# Refining a Small Helical Binder, One Trial at a Time

The surface covered by this binder is largely greasy. Isoleucine, valine, leucine and methionine side chains from the target's helices and strands form its middle. Lysines sit around them, and a stretch near the end of the chain adds a histidine and a tryptophan, which offer both flat rings and hydrogen-bonding groups. A good partner has to cover the greasy part and satisfy the polar part.

The target is ADP-ribosyl cyclase/cyclic ADP-ribose hydrolase from Myrtoideae, possibly one domain of it. Every structure and binding effect described here was computed by models, and none was measured in an experiment.

Target sequence: MATSSGYDHEVFLSFRGPDARSGIADVLYTNMIGKGIRVYKDDKNLGKGQEFVQELLEAINQSKISIPIFSKNYASSIWCLKEVAQMVECKKSKGQKIMPIFYDVDPKEVRYQTGGYEEAFRSHEKKTRYDKKTISEWKAALKEVSFVHGWDLHSKGEN

Starting binder, 63 residues: SLDFDELRLQVEDDENDSEEVRKEKKELRKEIKKVEKEEDGDKQFMLYIALIIKIVILYLKNN

Predicted starting complex, target first:
């Protein structure tokens, strides 16, 4: 068979590394790979801006399922925000499946951008690198995905 | 805590499900009941993750 010039995968995992990598993201990745699922997990920091963005968006486009792992500081990552916005575009254009996980974060905080999410967006707005339309699109994407049926996981402490 | 109601919603029978999918969902619903009764919290969490992965696999097989 011919593989596409991009990635050949079935699941895209979107997460904020410092929040989720050593916890739920690694557990999901390792177990899915062990079951033969082709999973994209963005562990590469290539440092190439435009090329990296294009590869990331293409990986989402080529996935059957996108799993955003929403966590306390998810919205502080511009990359995570670009990912969730692309997931919404793929859902609208070709019906891509989104399966959100709420990892120690209230779905309402994601939905209405309160608490840490509000602070993240205030920070992005201060930087003036992204215009109001882009910020609004990211907020709308978070809201839309927060209404998708997903899994609410609150850790039971460190036990 | 873990949300078993949302998990159940994802394995409800659908009118477009094949016989094979309905059978797999029925088995998943049985497994969900067993995992919900697990009293060891760490074990329950890992079993819950395993259930998530089984639902992903079910979706991939049928889409």
């Amino acid at each position: 068979m011919a593989t596409s010039s991009g990635y050949d995968h079935e699941v895209f995992l979107s997460f904020r590394g410092p929040d989720a990598r050593s916890g739920i993201a690694d557990v999901l990745y390792t177990n899915m790979i062990g079951k033969g699922i082709r999973v994209y997990k963005d562990d590469k920091n290539l440092g190439k801006g435009q090329e990296f963005v294009q590869e990331l968006l293409e990986a989402i486009n080529q996935s059957k399922i996108s799993i955003p792992i929403f966590s306390k500081n998810y919205a502080s990552s511009i990359w995570c925000l670009k990912e969730v916005a692309q997931m919404v575009e793929c859902k609208k254009s070709k019906g891509q499946k989104i399966m959100p996980i709420f990892y120690d974060v209230d779905p309402k905080e994601v939905r209405y951008q309160t608490g840490g999410y509000e602070e993240a967006f205030r920070s992005h707005e201060k930087k003036t690198r992204y215009d109001k339309k882009t910020i609004s699109e990211w907020k709308a994407a978070l809201k839309e995905v927060s209404f998708v049926h997903g899994w609410d996981l609150h850790s039971k402490g460190e036990n | 805590s873990l949300d078993f109601d949302e998990l159940r919603l994802q394995v409800e029978d659908d009118e477009n499900d094949s016989e094979e999918v309905r059978k797999e969902k029925k088995e998943l619903r049985k497994e969900i009941k067993k995992v919900e009764k697990e009293e060891d919290g760490d074990k329950q969490f890992m079993l819950y993750i395993a259930l998530i992965i089984k639902i992903v696999i079910l979706y991939l097989k049928n889409n």

Two parts of the binder met the target. Helix 1 brought Glu6, Leu7 and Gln10 to the target's His149 and Trp151. Helix 3 laid a long row of side chains, from Phe45 to Leu60, over the target's Ile24, Asn31, Met32, Lys35, Ile37, Ile65 and Leu153, among others. Each trial below changed the best design so far, called the parent.

## Trial 1: glutamine 10 to aspartate

Gln10, on the binder's helix 1, rested against the target's Trp151 and made no hydrogen bond to the target. The substitution put a shorter, negatively charged side chain there.

Binding strength for the aspartate variant was predicted to be higher than for the starting design, so aspartate 10 was carried forward. Asp10 hydrogen-bonded to both His149 and Trp151 while lying against them. Nearby, the backbone of Glu6 gained a hydrogen bond to His149, though Tyr48 and Ile55 lost contact with Trp151. A likely reason is that an acidic group suits a histidine, which can carry positive charge.

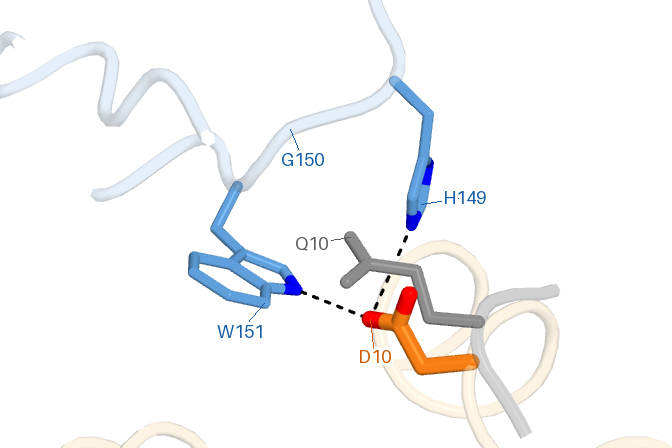
Close-up of glutamine 10 to aspartate beside target residues His149, Gly150 and Trp151, with the old side chain gray, the new one orange and the target blue. Each close-up shows one of several predicted models, with close polar atoms joined by dashes; a bond that most other predictions lack is treated as absent in the text.

## Trial 2: glutamate 6 to alanine, aspartate 10 to glutamine

Both positions face the target's His149 from helix 1. In the parent, Glu6 hydrogen-bonded to His149 through its side chain and its backbone, and Asp10 bonded to His149 and Trp151. This trial shortened the first side chain to a methyl group and returned the second to glutamine.

Scored against the target, the double variant showed a predicted loss in affinity, and the parent was kept. Ala6 made only slight contact with Gly150 and Trp151, while Gln10 kept Trp151 alone. The loss of every listed hydrogen bond to His149 probably mattered, but the two substitutions cannot be separated.

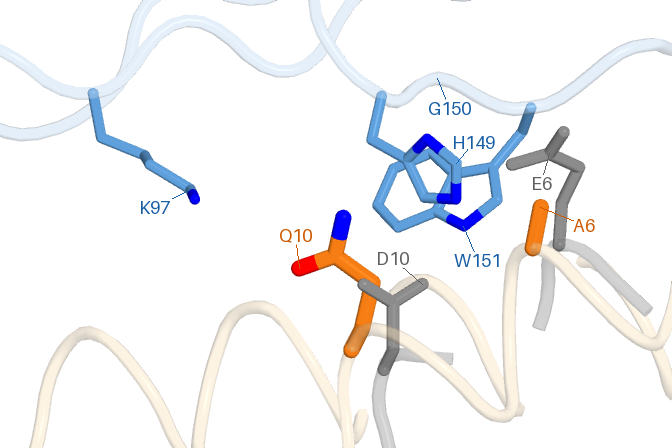
Close-up of glutamate 6 to alanine and aspartate 10 to glutamine, with target residues Lys97, His149, Gly150 and Trp151.

## Trial 3: glycine 41 to tyrosine, tyrosine 48 to asparagine

Both residues are on helix 3. Gly41 had no lasting contact with the target, whereas Tyr48 lay against Leu153. The trial added a large aromatic ring at the first position and replaced one with a small polar group at the second.

Swapping in this pair was predicted to leave a weaker binder of the target, and the parent stayed in place. Tyr41 did find partners: its side chain hydrogen-bonded to the backbone of His154 and touched Lys156 and Gly157. Asn48 still met Leu153. Elsewhere, Ser1 lost its backbone bond to His154, and Glu6 and Asp10 each lost a hydrogen bond to His149. Polar asparagine may suit greasy Leu153 poorly, but neither substitution was tested alone.

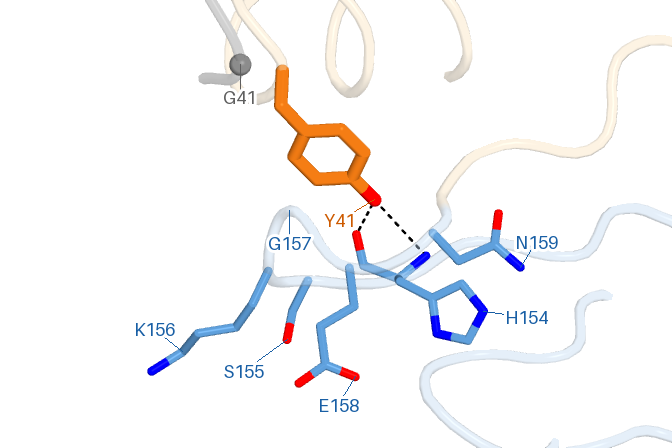
Close-up of glycine 41 to tyrosine, with target residues His154, Ser155, Lys156 and Gly157 among those drawn.

## Trial 4: glutamate 6 to methionine, tyrosine 59 to leucine

Glu6 was again bonded to His149 by side chain and backbone. Tyr59, toward the far end of helix 3, lay over the target's Ile65, Lys97 and Met99. Methionine removed the charge at position 6, and leucine removed the aromatic ring at position 59.

Predicted binding went down, and by a large margin, so neither substitution was kept. Met6 retained the backbone bond to His149 but not the side-chain one. Leu59 touched the same three residues as tyrosine had. The lost side-chain bond may be part of the answer, though the contacts do not account for so large a drop.

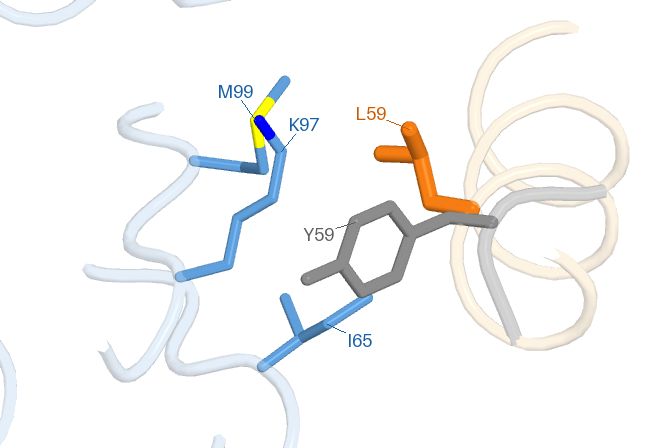
Close-up of tyrosine 59 to leucine, with target residues Ile65, Lys97 and Met99.

## Trial 5: aspartate 10 to glutamate, tyrosine 59 to leucine

Leucine 59 was tried again with a different companion. Asp10 was bonded to His149 and Trp151, and Tyr59 covered Ile65, Lys97 and Met99. Glutamate keeps aspartate's charge but is one carbon longer.

In terms of predicted binding, this pair was a large step backward from the parent, which remained unchanged. Glu10 formed a salt bridge with Lys97 and still met Trp151, but its hydrogen bonds to His149 and Trp151 were gone. Leu59 again kept all three of tyrosine's neighbors. The longer acid may simply have reached past the better partners, although the share owed to position 59 is unknown.

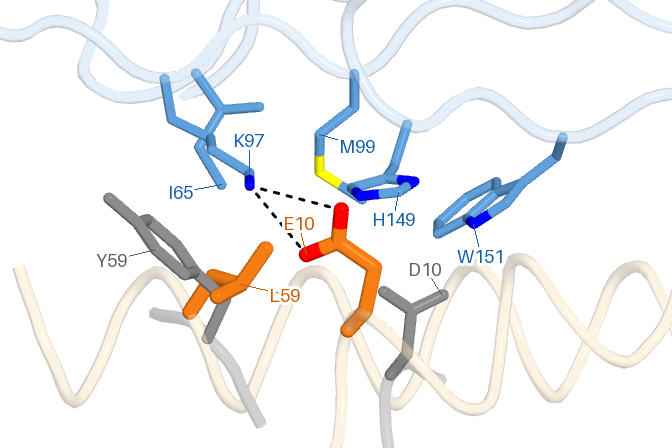
Close-up of aspartate 10 to glutamate and tyrosine 59 to leucine, with target residues Ile65, Lys97, Met99, His149 and Trp151.

## Trial 6: phenylalanine 45 to tryptophan, isoleucine 53 to alanine

On helix 3, Phe45 lay against Leu153 and Ser155, and Ile53 filled a place beside Leu28, Asn31 and Met32. One substitution enlarged an aromatic side chain; the other trimmed a greasy one.

Binding strength for the tryptophan and alanine variant was predicted to be higher than for the parent, and both substitutions were carried forward. Trp45 spread over Gly23, Ile24, Tyr103, Ser155 and Lys156, and its side chain hydrogen-bonded to the backbone of His154. Ala53 kept only light contact with its old neighbors. The broader contact fits tryptophan's larger ring, but this trial cannot show which substitution brought the gain.

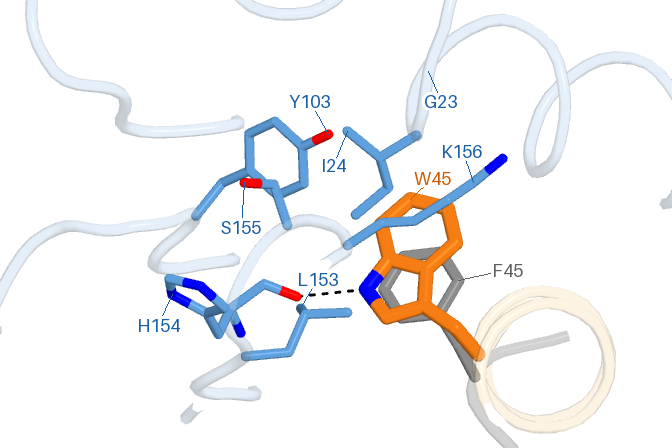
Close-up of phenylalanine 45 to tryptophan, with target residues Gly23, Ile24, Tyr103, Leu153, His154, Ser155 and Lys156.

## Trial 7: aspartate 10 to isoleucine, alanine 50 to glutamine

Asp10 still bonded to His149 and Trp151. Ala50, on helix 3, only grazed the target's Asn31. The trial placed a greasy side chain at the first position and a longer polar one at the second.

Scored against the target, this variant showed a large predicted loss in affinity, and the parent was retained. Ile10 lay against Trp151 but could not replace the hydrogen bonds, while Gln50 made fuller contact with Asn31. Val56 also lost Ile67 and Trp151. Losing the polar partnership at position 10 is a plausible cause, with glutamine 50 a possible contributor.

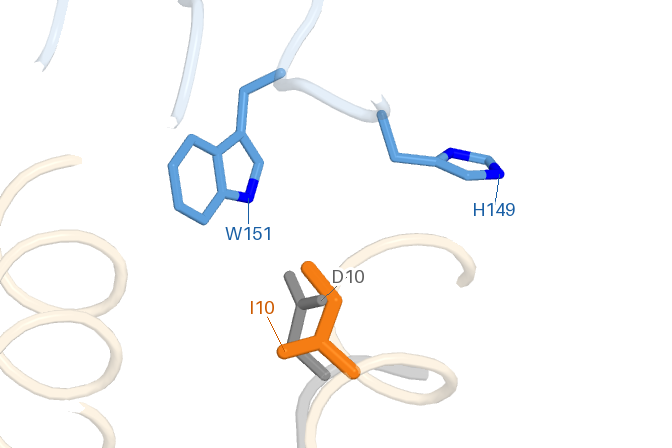
Close-up of aspartate 10 to isoleucine, with target residues His149 and Trp151.

## Trial 8: valine 56 to isoleucine

Val56 sat on helix 3 among the target's Met32, Ile67 and Trp151. Isoleucine is equally greasy and one carbon larger.

Swapping in isoleucine was predicted to leave an equally good binder, and the parent was not changed. Ile56 met the same three residues, while the backbones of Leu60 and Asn63 gained hydrogen bonds to Lys64. The near-identical chemistry of the two side chains probably explains the level result.

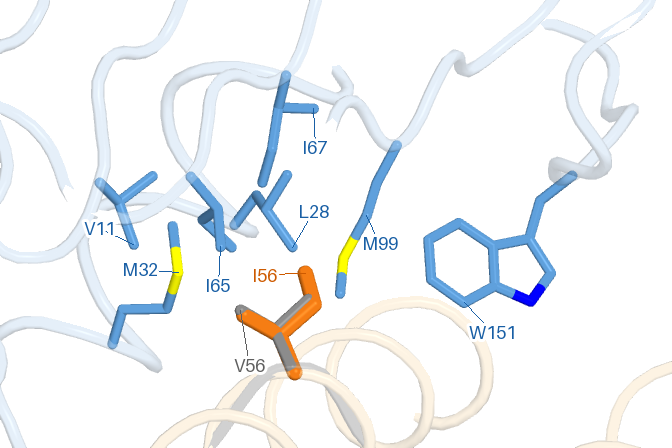
Close-up of valine 56 to isoleucine, with target residues Met32, Ile67 and Trp151 among those drawn.

## Trial 9: aspartate 10 to leucine, alanine 53 to valine

Asp10 held its hydrogen bonds to His149 and Trp151, and Ala53 lightly touched Leu28, Asn31 and Met32. Both new side chains were greasy and branched.

Predicted binding went down, and the parent was kept. Leu10 rested on Trp151 without a hydrogen bond, and Val53 pressed more fully on Asn31 and Met32. Trp45 shifted too, losing Tyr103 and Ser155 but gaining Val27. The missing polar contacts at position 10 may again be to blame, though valine 53 could share in the loss.

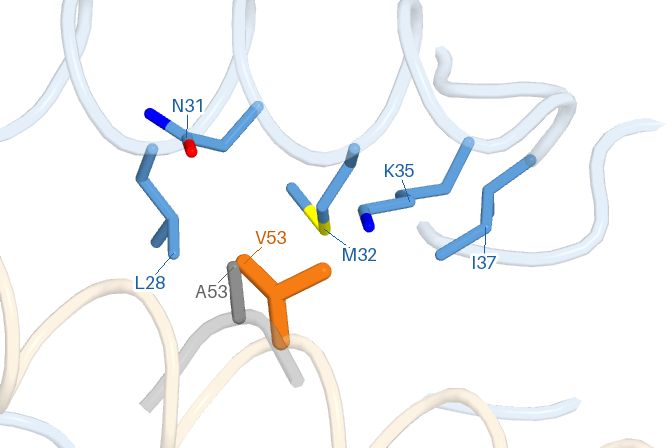
Close-up of alanine 53 to valine, with target residues Leu28, Asn31, Met32, Lys35 and Ile37.

## Trial 10: isoleucine 49 to valine, isoleucine 55 to methionine

Ile49 was surrounded by Ile24, Val27, Leu28 and Leu153, while Ile55 made slight contact with Trp151. Both sit on helix 3, and both replacements were greasy.

In terms of predicted binding, the pair was neither a gain nor a loss relative to the parent, which was left alone. Val49 gave up Leu153 but kept the other three contacts; Met55 met Trp151 more fully. Greasy side chains were exchanged for greasy ones, which probably explains the small effect, though opposing effects could also have cancelled.

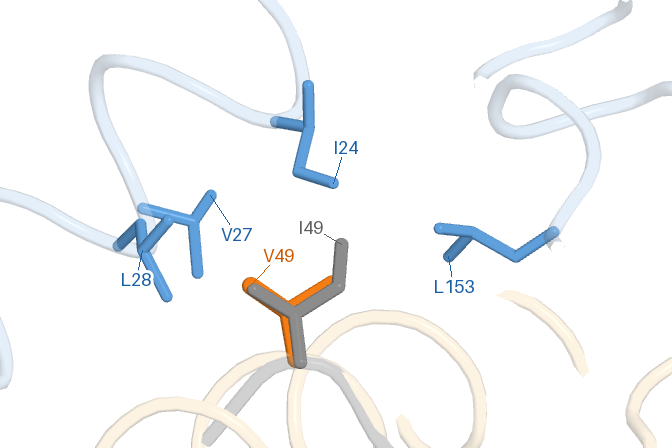
Close-up of isoleucine 49 to valine, with target residues Ile24, Val27, Leu28 and Leu153.

## Trial 11: asparagine 63 to threonine

Asn63 is the binder's last residue, in a loop after helix 3, and had no steady contact with the target. Threonine is also small and polar.

Binding strength for the threonine variant was predicted to be level with the parent's, so the parent stood. Thr63 found no lasting contact either, which likely explains the result.

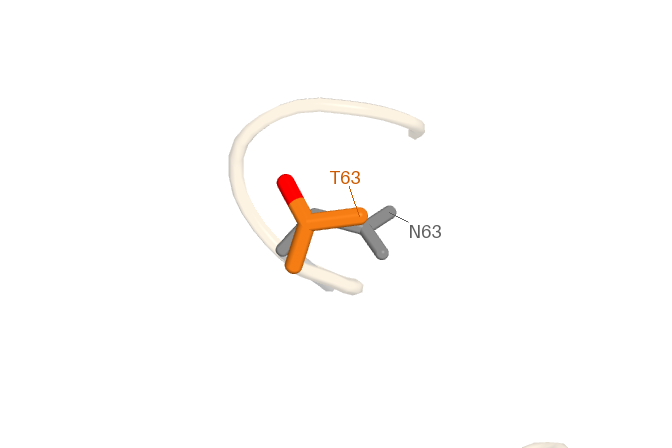
Close-up of asparagine 63 to threonine, where no target residue is close enough to be drawn.

## Trial 12: leucine 9 to lysine, isoleucine 57 to histidine

Leu9, on helix 1, had no steady target contact. Ile57, on helix 3, lay against Lys35 and Ile37. Lysine brought a positive charge to the first position, and histidine a polar ring to the second.

Scored against the target, the double variant showed a predicted gain in affinity, and both substitutions were carried forward. Lys9 now lay along His149, and His57 kept both of isoleucine's neighbors. Leu7 gained Trp151, while Val56 lost its contacts with Met32, Ile67 and Trp151. Perhaps a charged side chain suited position 9 better than an idle greasy one, but the gain belongs to the pair.

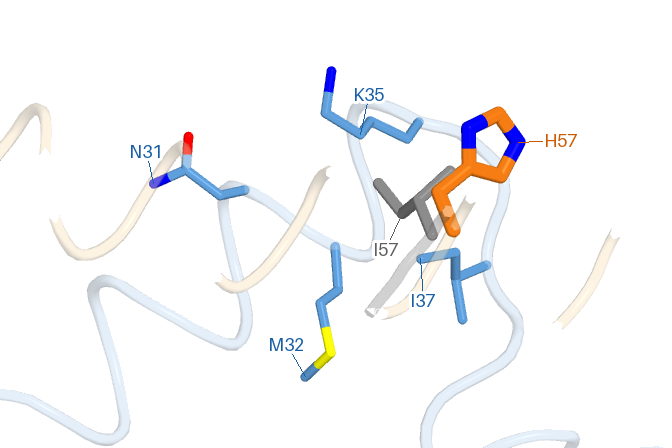
Close-up of isoleucine 57 to histidine, with target residues Asn31, Met32, Lys35 and Ile37.

## Trial 13: alanine 53 to leucine

Ala53 lay against Asn31 and Met32. Leucine, tested here alone, was much bulkier.

Swapping in leucine was predicted to leave a far weaker binder, and alanine stayed. Leu53 touched Leu28 as well as the original pair, yet Met46 lost Val27, and Ile49 and Ile52 both lost Leu28. The likely reason is crowding: the added bulk appears to have cost its neighbors their contacts.

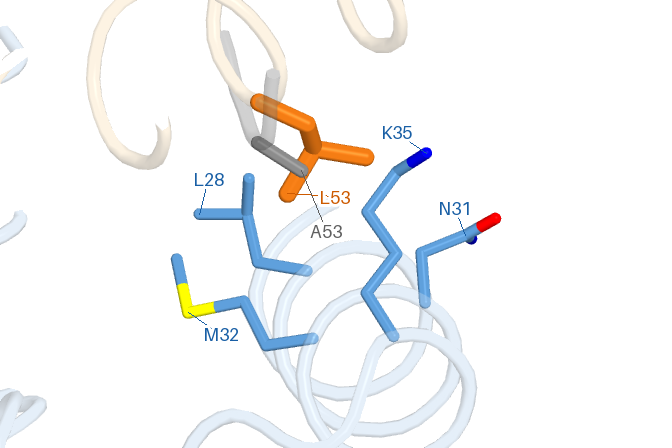
Close-up of alanine 53 to leucine, with target residues Leu28, Asn31, Met32 and Lys35.

## Trial 14: tryptophan 45 to phenylalanine

Trp45 lay over Ile24, Val27 and Lys156, and its side chain hydrogen-bonded to the backbone of His154. This trial restored the original phenylalanine without altering anything else.

Predicted binding stayed put, and the parent kept its tryptophan. Phe45 turned to Tyr103, Leu153 and Ser155, and Ser1 regained its backbone bond to His154. Either aromatic ring apparently finds enough surface here, so tryptophan's part in the gain of trial 6 remains doubtful.

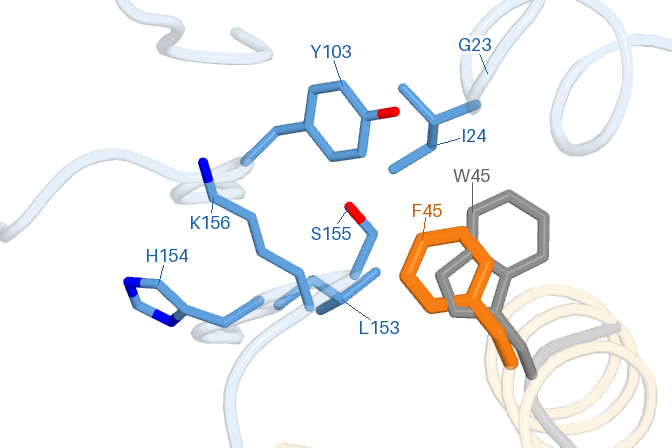
Close-up of tryptophan 45 to phenylalanine, with target residues Ile24, Tyr103, Leu153, His154, Ser155 and Lys156 among those drawn.

## Trial 15: asparagine 63 to glutamine

Asn63, at the binder's end, made at most a slight contact with Lys64. Glutamine lengthened the side chain but kept its polar character.

In terms of predicted binding, glutamine was neither a gain nor a loss, and the parent was unchanged. Gln63 had no steady target contact, so there was probably little at stake.

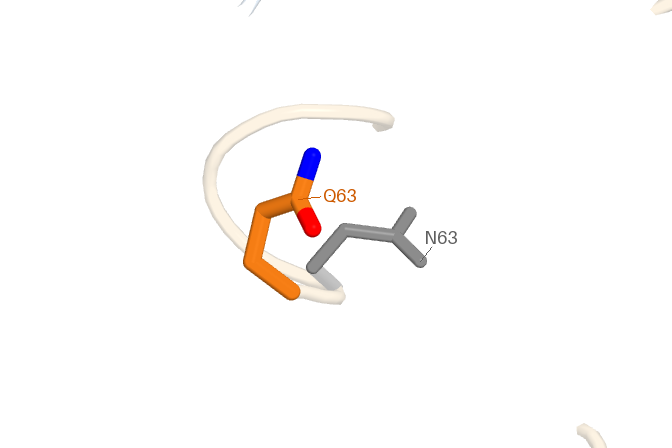
Close-up of asparagine 63 to glutamine, where no target residue is close enough to be drawn.

## Trial 16: lysine 54 to glutamate

Lys54, on helix 3, lay beside the target's Lys35, one positive charge near another. Glutamate reversed the binder's charge.

Binding strength for the glutamate variant was predicted to be level with the parent's, and lysine was retained. Glu54 formed a salt bridge with Lys35, and Ala53 and Ile55 gained contacts. The contacts alone do not explain why this apparent improvement in charge pairing brought no gain.

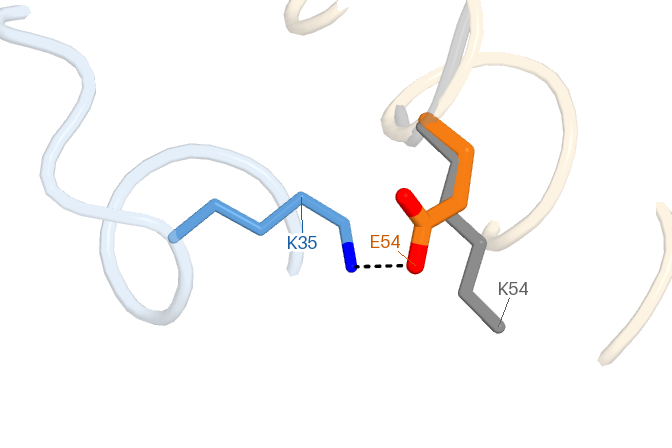
Close-up of lysine 54 to glutamate, with target residue Lys35.

## Trial 17: histidine 57 to leucine

His57 rested on Lys35 and Ile37. Leucine made the position greasy again, this time without any change at position 9.

Scored against the target, the leucine variant showed no predicted change in affinity, and histidine stayed. Leu57 kept Ile37 but lost Lys35, while Ala53 gained Lys35 and Val56 gained Ile37. Contact with Ile37 may be enough at this position, whether from a ring or a greasy chain.

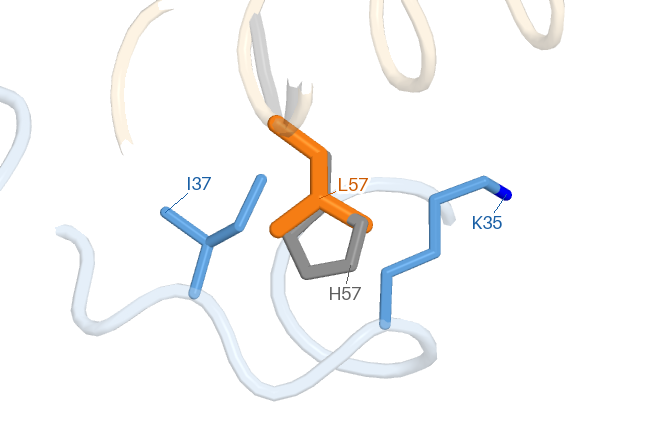
Close-up of histidine 57 to leucine, with target residues Lys35 and Ile37.

## The best design

The overall best was the parent set in trial 12. It carried Lys9, Asp10, Trp45, Ala53 and His57, and its predicted binding was far stronger than the starting design's.

Best binder: SLDFDELRKDVEDDENDSEEVRKEKKELRKEIKKVEKEEDGDKQWMLYIALIAKIVHLYLKNN

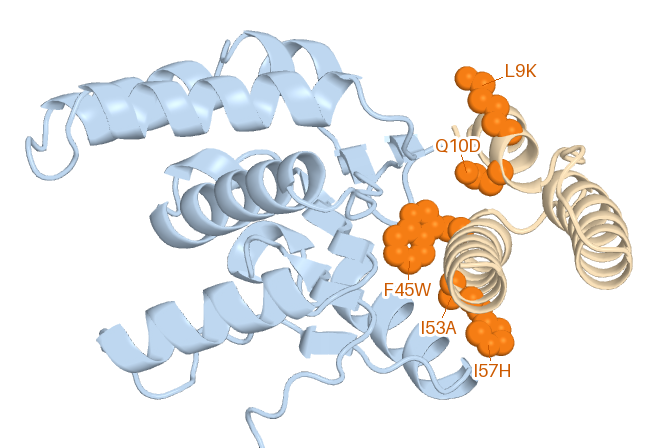
The whole final complex, with the target pale blue, the binder pale orange and the side chains that differ from the start shown as orange spheres.

## What this target wants from a binder

On helix 1, the predictions favor a short acid at position 10, facing His149 and Trp151. Aspartate beat glutamine when tested alone, and every later replacement did worse, though always alongside another substitution. Glu6 also appears worth keeping for its bond to His149, with the same caution. Lysine 9 is promising but was never tested by itself.

On helix 3, the clearest advice is to keep position 53 small: leucine alone brought a large predicted loss. Position 45 favors an aromatic ring, with phenylalanine and tryptophan about equal in the final setting. Positions 49 and 56 want greasy side chains and tolerate modest changes in size. Tyrosine is the safer choice at 59, since both leucine trials fell far behind, and at 48, though neither position was tested in isolation.

Positions 54, 57 and 63 were forgiving, so they offer room for other design needs. The things to avoid are greasy side chains facing His149, extra bulk beside Asn31 and Met32, and the assumption that a new contact or salt bridge must improve binding. Several variants gained such contacts and were still predicted to be no better, or worse.